Side chains at the interface between a minibinder and the pesticin immunity protein

The target was the pesticin immunity protein, which protects bacteria against the toxin pesticin. The site was a beta strand available for pairing, together with the loops around it.

Target sequence: MGGGMISKLFCLALIFLSSSGLAEKNTYTAKDILQNLELNTFGNSLSHGIYGKQTTFKQTEFTNIKSNTKKHIALINKDNSWMISLKILGIKRDEYTVCFEDFSLIRPPTYVAIHPLLIKKVKSGNFIVVKEIKKSIPGCTVYYH

Starting binder, 63 residues: MKKKKTLTVRSSDLAFVIRIGLEYIKSNMPGFEPKDIDNPNLRVNLRKDKDGIYILEVEVLVN

All structures here were computed, and every verdict on binding came from assessing those predicted interfaces, with nothing measured.

The binder's first strand paired with target residues T110 to I114. The following loop lay near target I133 to S136, and the helix faced target P108 and T141 to Y143. Each design edited the baseline, meaning the best binder so far, initially the starting sequence.

The first design combined V9->K in the strand with F16->M in the helix. V9 had grazed target V112, while F16 lay against target V112, I114 and T141 to Y143. Predicted binding was far weaker, and no reliable pose emerged. A charge beside the target's valine may have been costly, but the two edits were not separated.

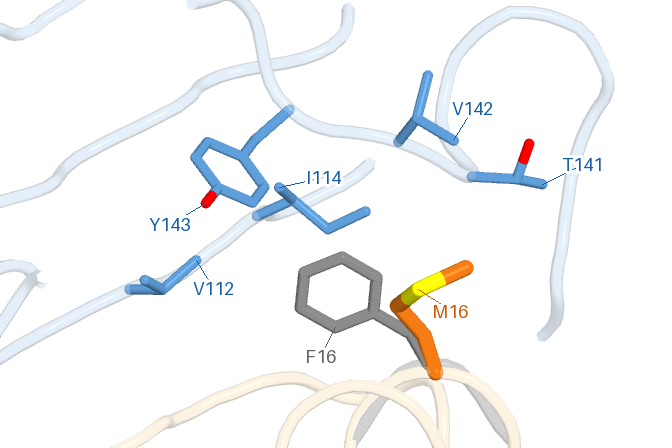
F16->M overlaid on the earlier pose near target V112, I114 and T141 to Y143, with the old side chain gray, the new orange and target residues blue. These views use one predicted model apiece and draw its polar contacts as dashes; some don't hold up in repeat predictions, and the text doesn't count them.

The next design paired S12->P in the loop with F16->A. S12 had hydrogen-bonded to the backbone of target I133 and touched K134, and F16 had its broad, largely hydrophobic contact. The pair came out ahead in the prediction and became the baseline. P12 rested against target P116, K134 and K135, while A16 only brushed T141. Elsewhere, binder S27 met target P108, binder D51 traded its backbone hydrogen bond to target K134 for a salt bridge, and binder I53 left target E132. Proline may have stiffened the loop, though neither edit could be credited alone.

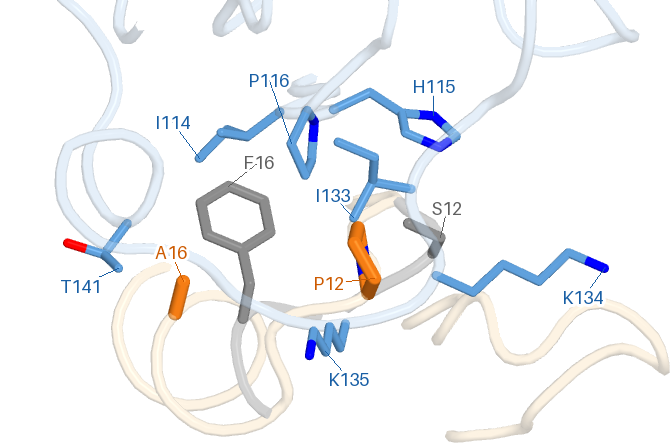
S12->P and F16->A with target I114 to P116, I133 to K135 and T141.

Farther along the helix, N28->Y replaced a residue that had scarcely reached target P108. The predicted effect was positive, and the edit was kept. Y28 packed against that proline, probably because an aromatic face suits a proline ring.

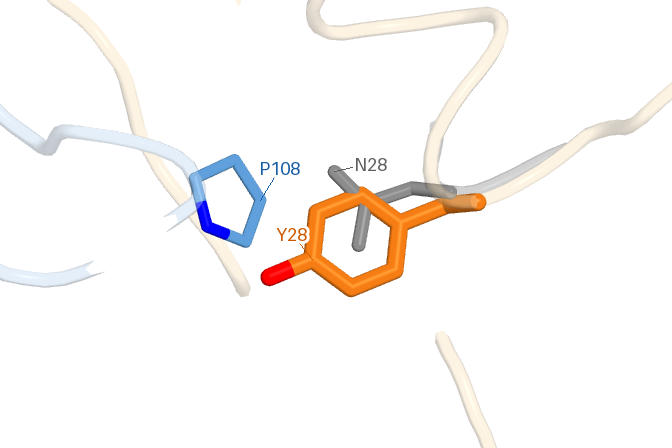
N28->Y beside target P108.

T8->E and S27->A came together. In the strand, T8 had made backbone hydrogen bonds with target T110 and V112 and leaned on Y111; in the helix, S27 lightly touched target P108. Predicted binding was stronger, so both joined the baseline. E8 kept the same contacts, and A27 settled against the proline. Alanine's nonpolar, helix-favoring character offered one explanation, although its share was not isolated.

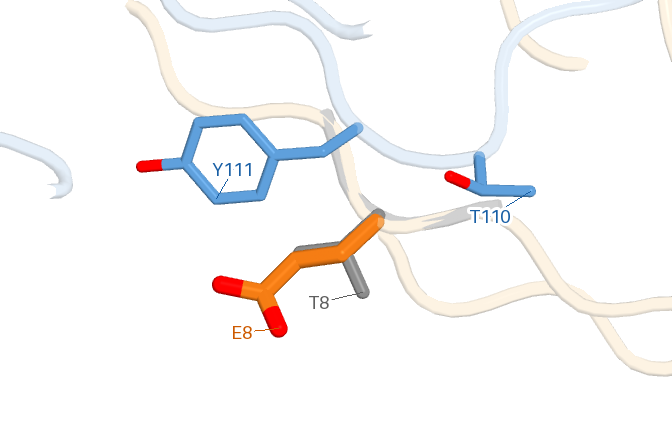
T8->E beside target T110 and Y111.

R10->L changed a strand residue that lay against target Y111 and A113 and paired with the backbone of V112 and I114. This design came out behind in the prediction and was dropped. L10 retained all those contacts, so they did not explain the loss. The position may have preferred a polar tip facing water.

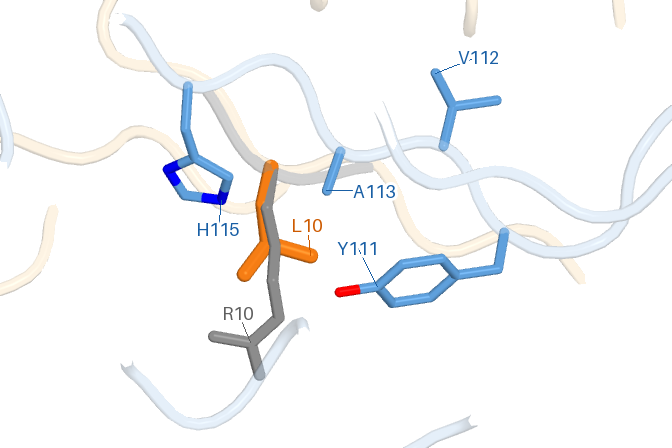
R10->L with target Y111, V112, A113 and H115.

In the helix, I20->K replaced an isoleucine nestled against target V112 and Y143. The predicted effect was strongly negative, and I20 stayed. The binder could not be placed with confidence. Burying a charge means stripping away its water, a cost this hydrophobic patch probably could not repay.

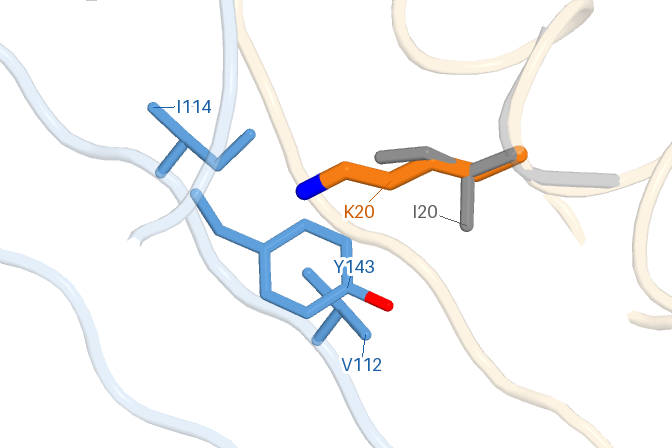
I20->K overlaid on the earlier pose, with target V112, I114 and Y143.

Another design combined L7->E, at a strand residue touching target T110, with Y28->F, at the ring on target P108. It fell far behind in the prediction and was discarded, its pose uncertain. Since phenylalanine preserved the ring, the new charge at position 7 seemed the likelier cause, but neither edit was tested alone.

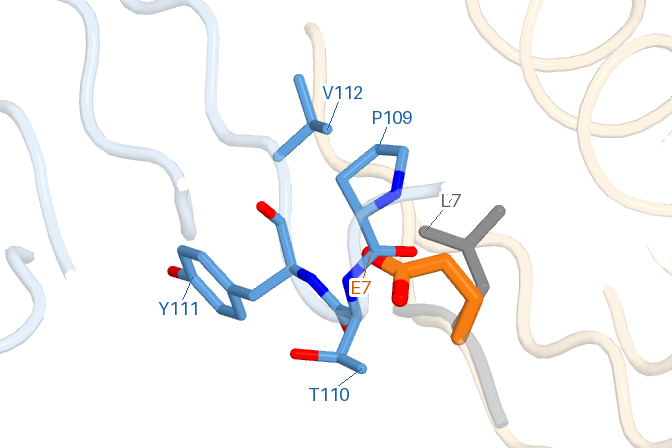
L7->E overlaid on the earlier pose, with target P109 to V112.

E8->M altered the residue that paired with target T110 and V112 and rested on Y111. Predicted binding was essentially unchanged, and the baseline kept E8. M8 made the same contacts. Strand pairing uses backbone atoms, which likely made the side chain's charge dispensable.

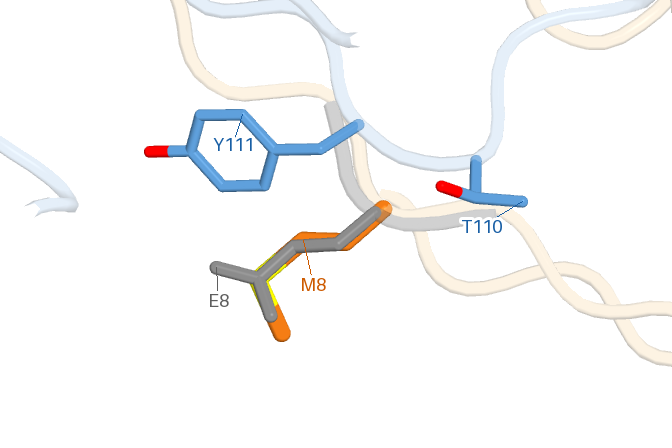
E8->M beside target T110 and Y111.

Earlier in the strand, T6->L replaced a residue that only skimmed target P109 and T110. Predicted binding was much weaker, so T6 remained. L6 skimmed the same residues, leaving the loss unexplained by contacts. Threonine's beta-branched shape favors strands and may have supported the binder's own structure.

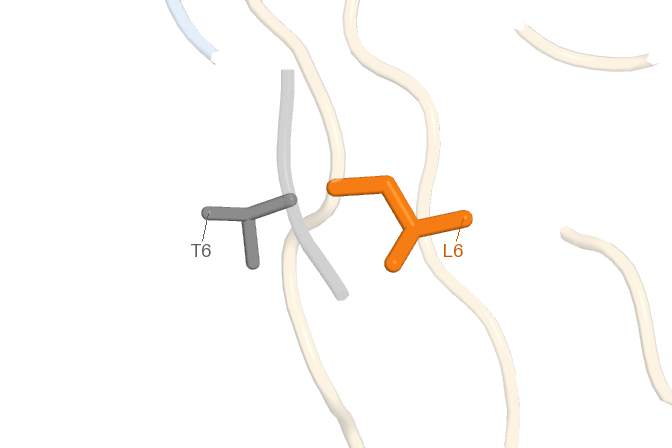
T6->L, with no target residue close enough to be drawn.

L7->Y put an aromatic ring where leucine had packed against target T110. The predicted effect was sharply negative, and the edit was set aside. No dependable pose was found. Tyrosine may have been too bulky or too polar for the space that leucine filled.

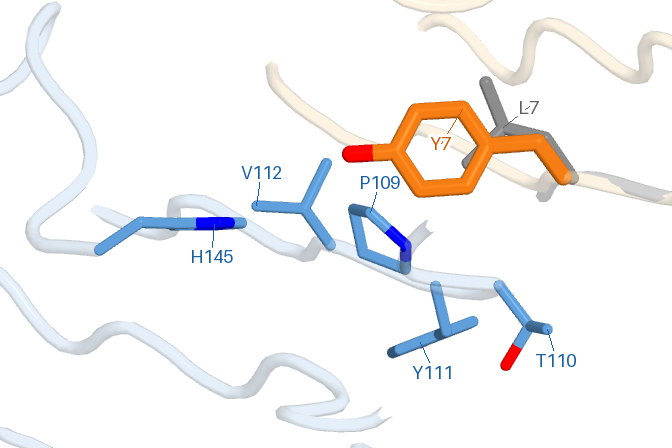
L7->Y with target P109 to V112 and H145.

In the loop, D13->T changed a residue that both touched and hydrogen-bonded to target S136. The design came out far behind in the prediction, and D13 was retained. T13 still touched the serine, but the hydrogen bond was gone. Aspartate's carboxylate is a good acceptor, and its bond probably helped anchor the loop.

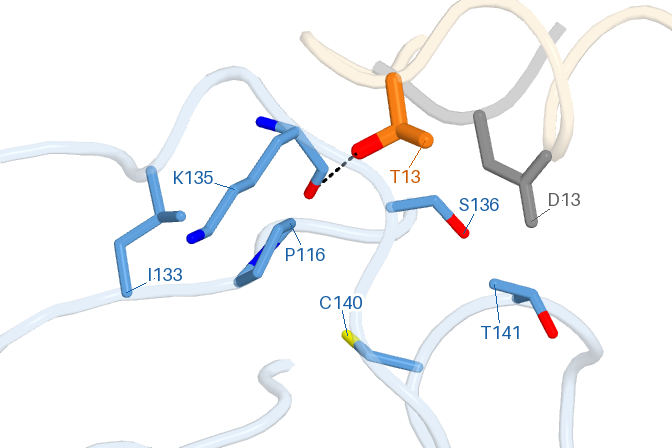
D13->T with target S136 and nearby P116, I133, K135, C140 and T141.

R10->Q returned to the arginine lying against target Y111 and A113. The prediction put it level with the baseline, which stood. Q10 kept the backbone pairing and the contact with target A113 but lost the packing against Y111. Apparently neither that packing nor a positive charge was essential here.

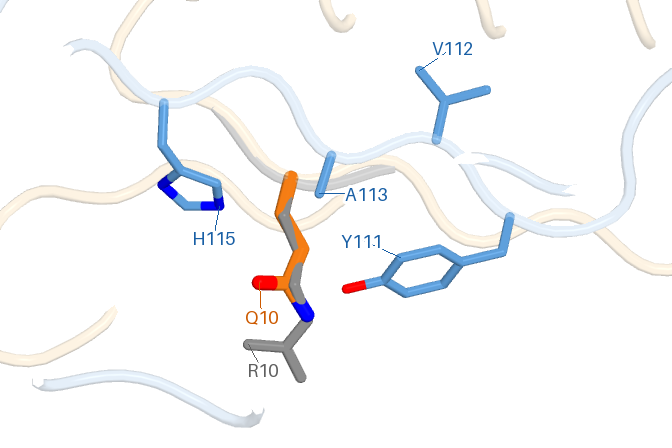
R10->Q with target Y111, V112, A113 and H115.

D51->E lengthened a loop residue that touched target K134 and formed a salt bridge with it. The predicted effect was neutral, and D51 stayed. E51 held the salt bridge and made a backbone hydrogen bond to the same lysine. Either acid seemed able to reach this flexible partner.

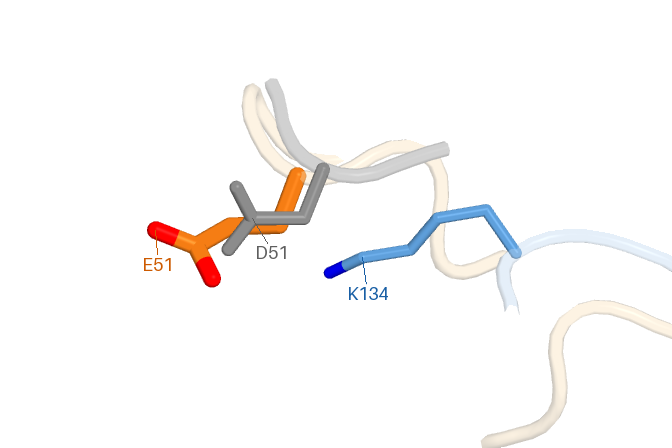
D51->E beside target K134.

V9->Y and S11->W enlarged two strand residues. V9 had rested on target V112, while S11 touched target I114 and hydrogen-bonded to its backbone. Predicted binding was far weaker, and neither edit was kept. With no trustworthy pose, crowding of the paired strands was a plausible reason, and either ring could have been responsible.

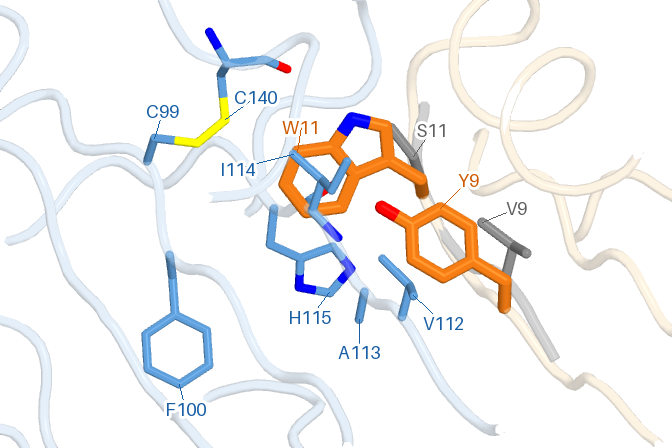
V9->Y and S11->W overlaid on the earlier pose, with target C99, F100, V112 to H115 and C140.

Y24->K was tried with D51->E. In the helix, Y24 had lain against target P108, while D51 formed the salt bridge to target K134. The prediction placed this design far behind, without a settled pose, and the baseline held. Because D51->E alone had been neutral, the likely cause was trading the ring on the proline for a charged chain.

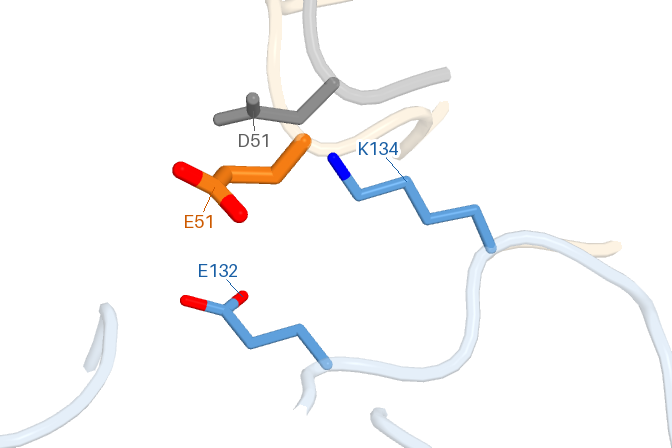
D51->E overlaid on the earlier pose, with target E132 and K134.

Y24->F removed the hydroxyl from that same ring on target P108. Predicted binding was stronger, and this became the baseline. F24 maintained the contact, and binder L7 now also packed against target P109. Together with the lysine design, this suggested that the position favored a nonpolar ring.

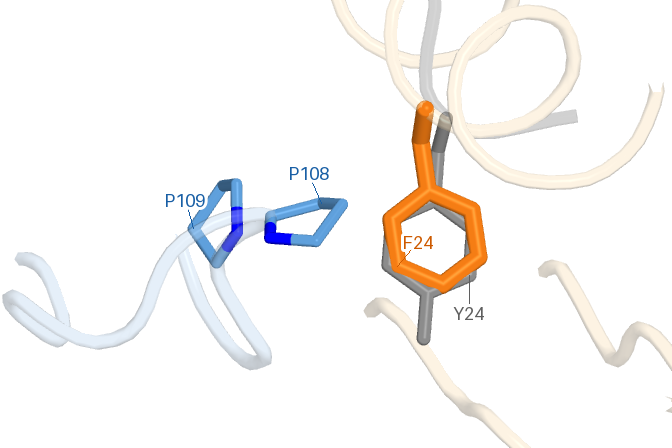
Y24->F beside target P108 and P109.

E8->L and R10->K changed strand residues that paired with the target's backbone and touched its Y111, with R10 also reaching target A113. Predicted binding hardly moved, and the baseline was unchanged. The pairing survived, with L8 on target Y111 and K10 on A113 but off Y111. Again the backbone appeared to matter more than the exact side chains.

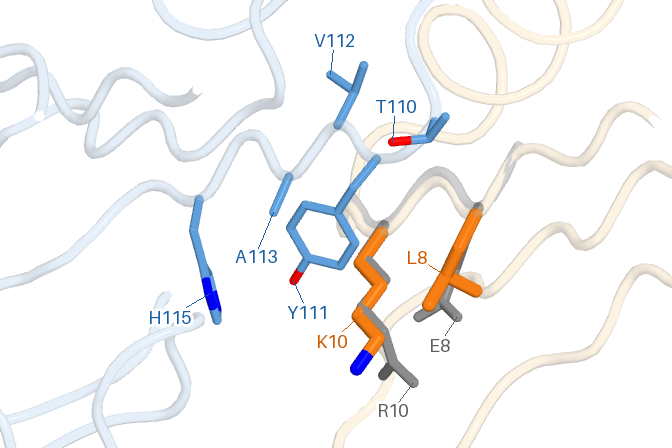
E8->L and R10->K with target T110 to A113 and H115.

R19->Y and I20->W placed aromatics side by side in the helix. R19 had hydrogen-bonded to the backbone of target T141, and I20 sat against target V112 and Y143. The predicted effect was heavily negative, and both were rejected. Y19 lay on target V142 and Y144 without that hydrogen bond, and W20 met target P109, V112 and V142. Binder D13 lost its bond to target S136, and binder L7 and A16 lost their packing on target P109 and T141, respectively. The combined bulk may have shifted the binder out of place.

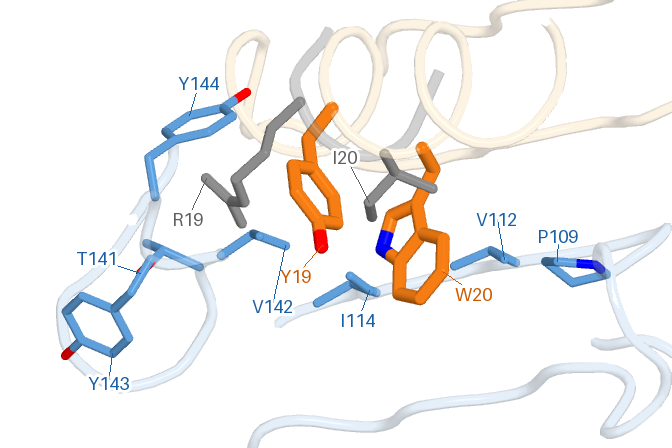
R19->Y and I20->W with target P109, V112, I114 and T141 to Y144.

L7->K replaced the leucine that now lay against target P109, T110 and Y111. Predicted binding was much weaker, no convincing pose appeared, and L7 stayed. As with the glutamate and tyrosine designs, the result fitted a need for a medium-sized, nonpolar side chain.

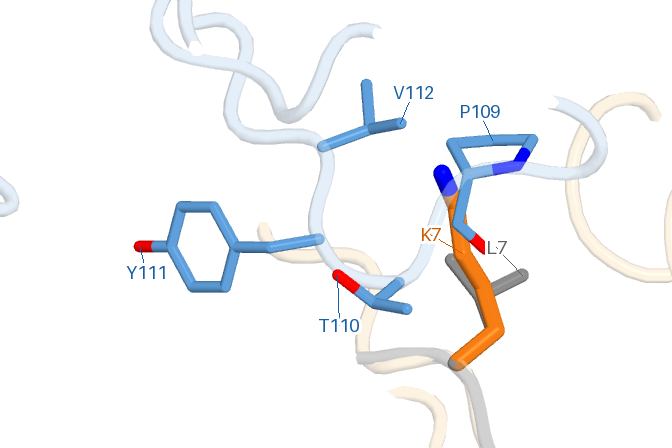
L7->K overlaid on the earlier pose, with target P109 to V112.

The best design overall carried T8->E, S12->P, F16->A, Y24->F, S27->A and N28->Y. It came out far ahead of the start in the prediction, with a confidently modelled interface.

Final sequence: MKKKKTLEVRSPDLAAVIRIGLEFIKAYMPGFEPKDIDNPNLRVNLRKDKDGIYILEVEVLVN

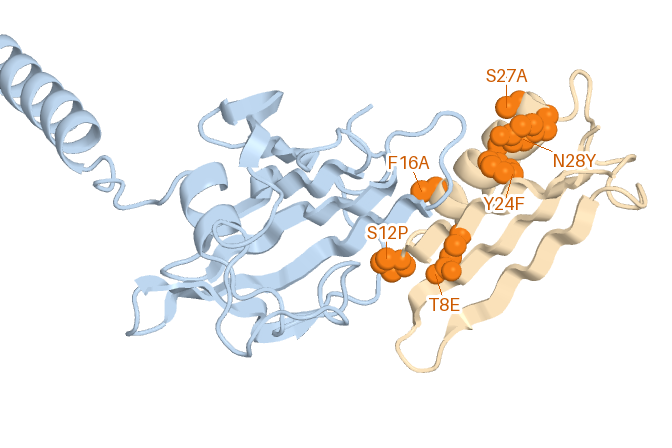
The whole final complex, with the target pale blue, the binder pale orange and side chains that differ from the start as orange spheres.

The predictions favored a binder that paired its strand with target T110 to I114 and set compact nonpolar side chains alongside: L7 on target P109 to Y111, V9 on target V112, and I20 on target V112 and Y143. Binder positions 8 and 10 supplied backbone hydrogen bonds and tolerated variety, although 10 did better with long polar residues than with leucine.

Around target P108, the favored helix offered F24, A27 and Y28, while its A16 and R19 met target T141. The favored loops had P12 against target P116, K134 and K135, D13 hydrogen-bonded to target S136, and an acid at 51 for target K134.

The predictions argued against charges at binder positions 7, 20 and 24, tyrosine at 7, leucine at 6 and threonine at 13. On the evidence of paired edits only, they also disfavored lysine at 9 and large aromatics at 9 and 11 or at 19 and 20.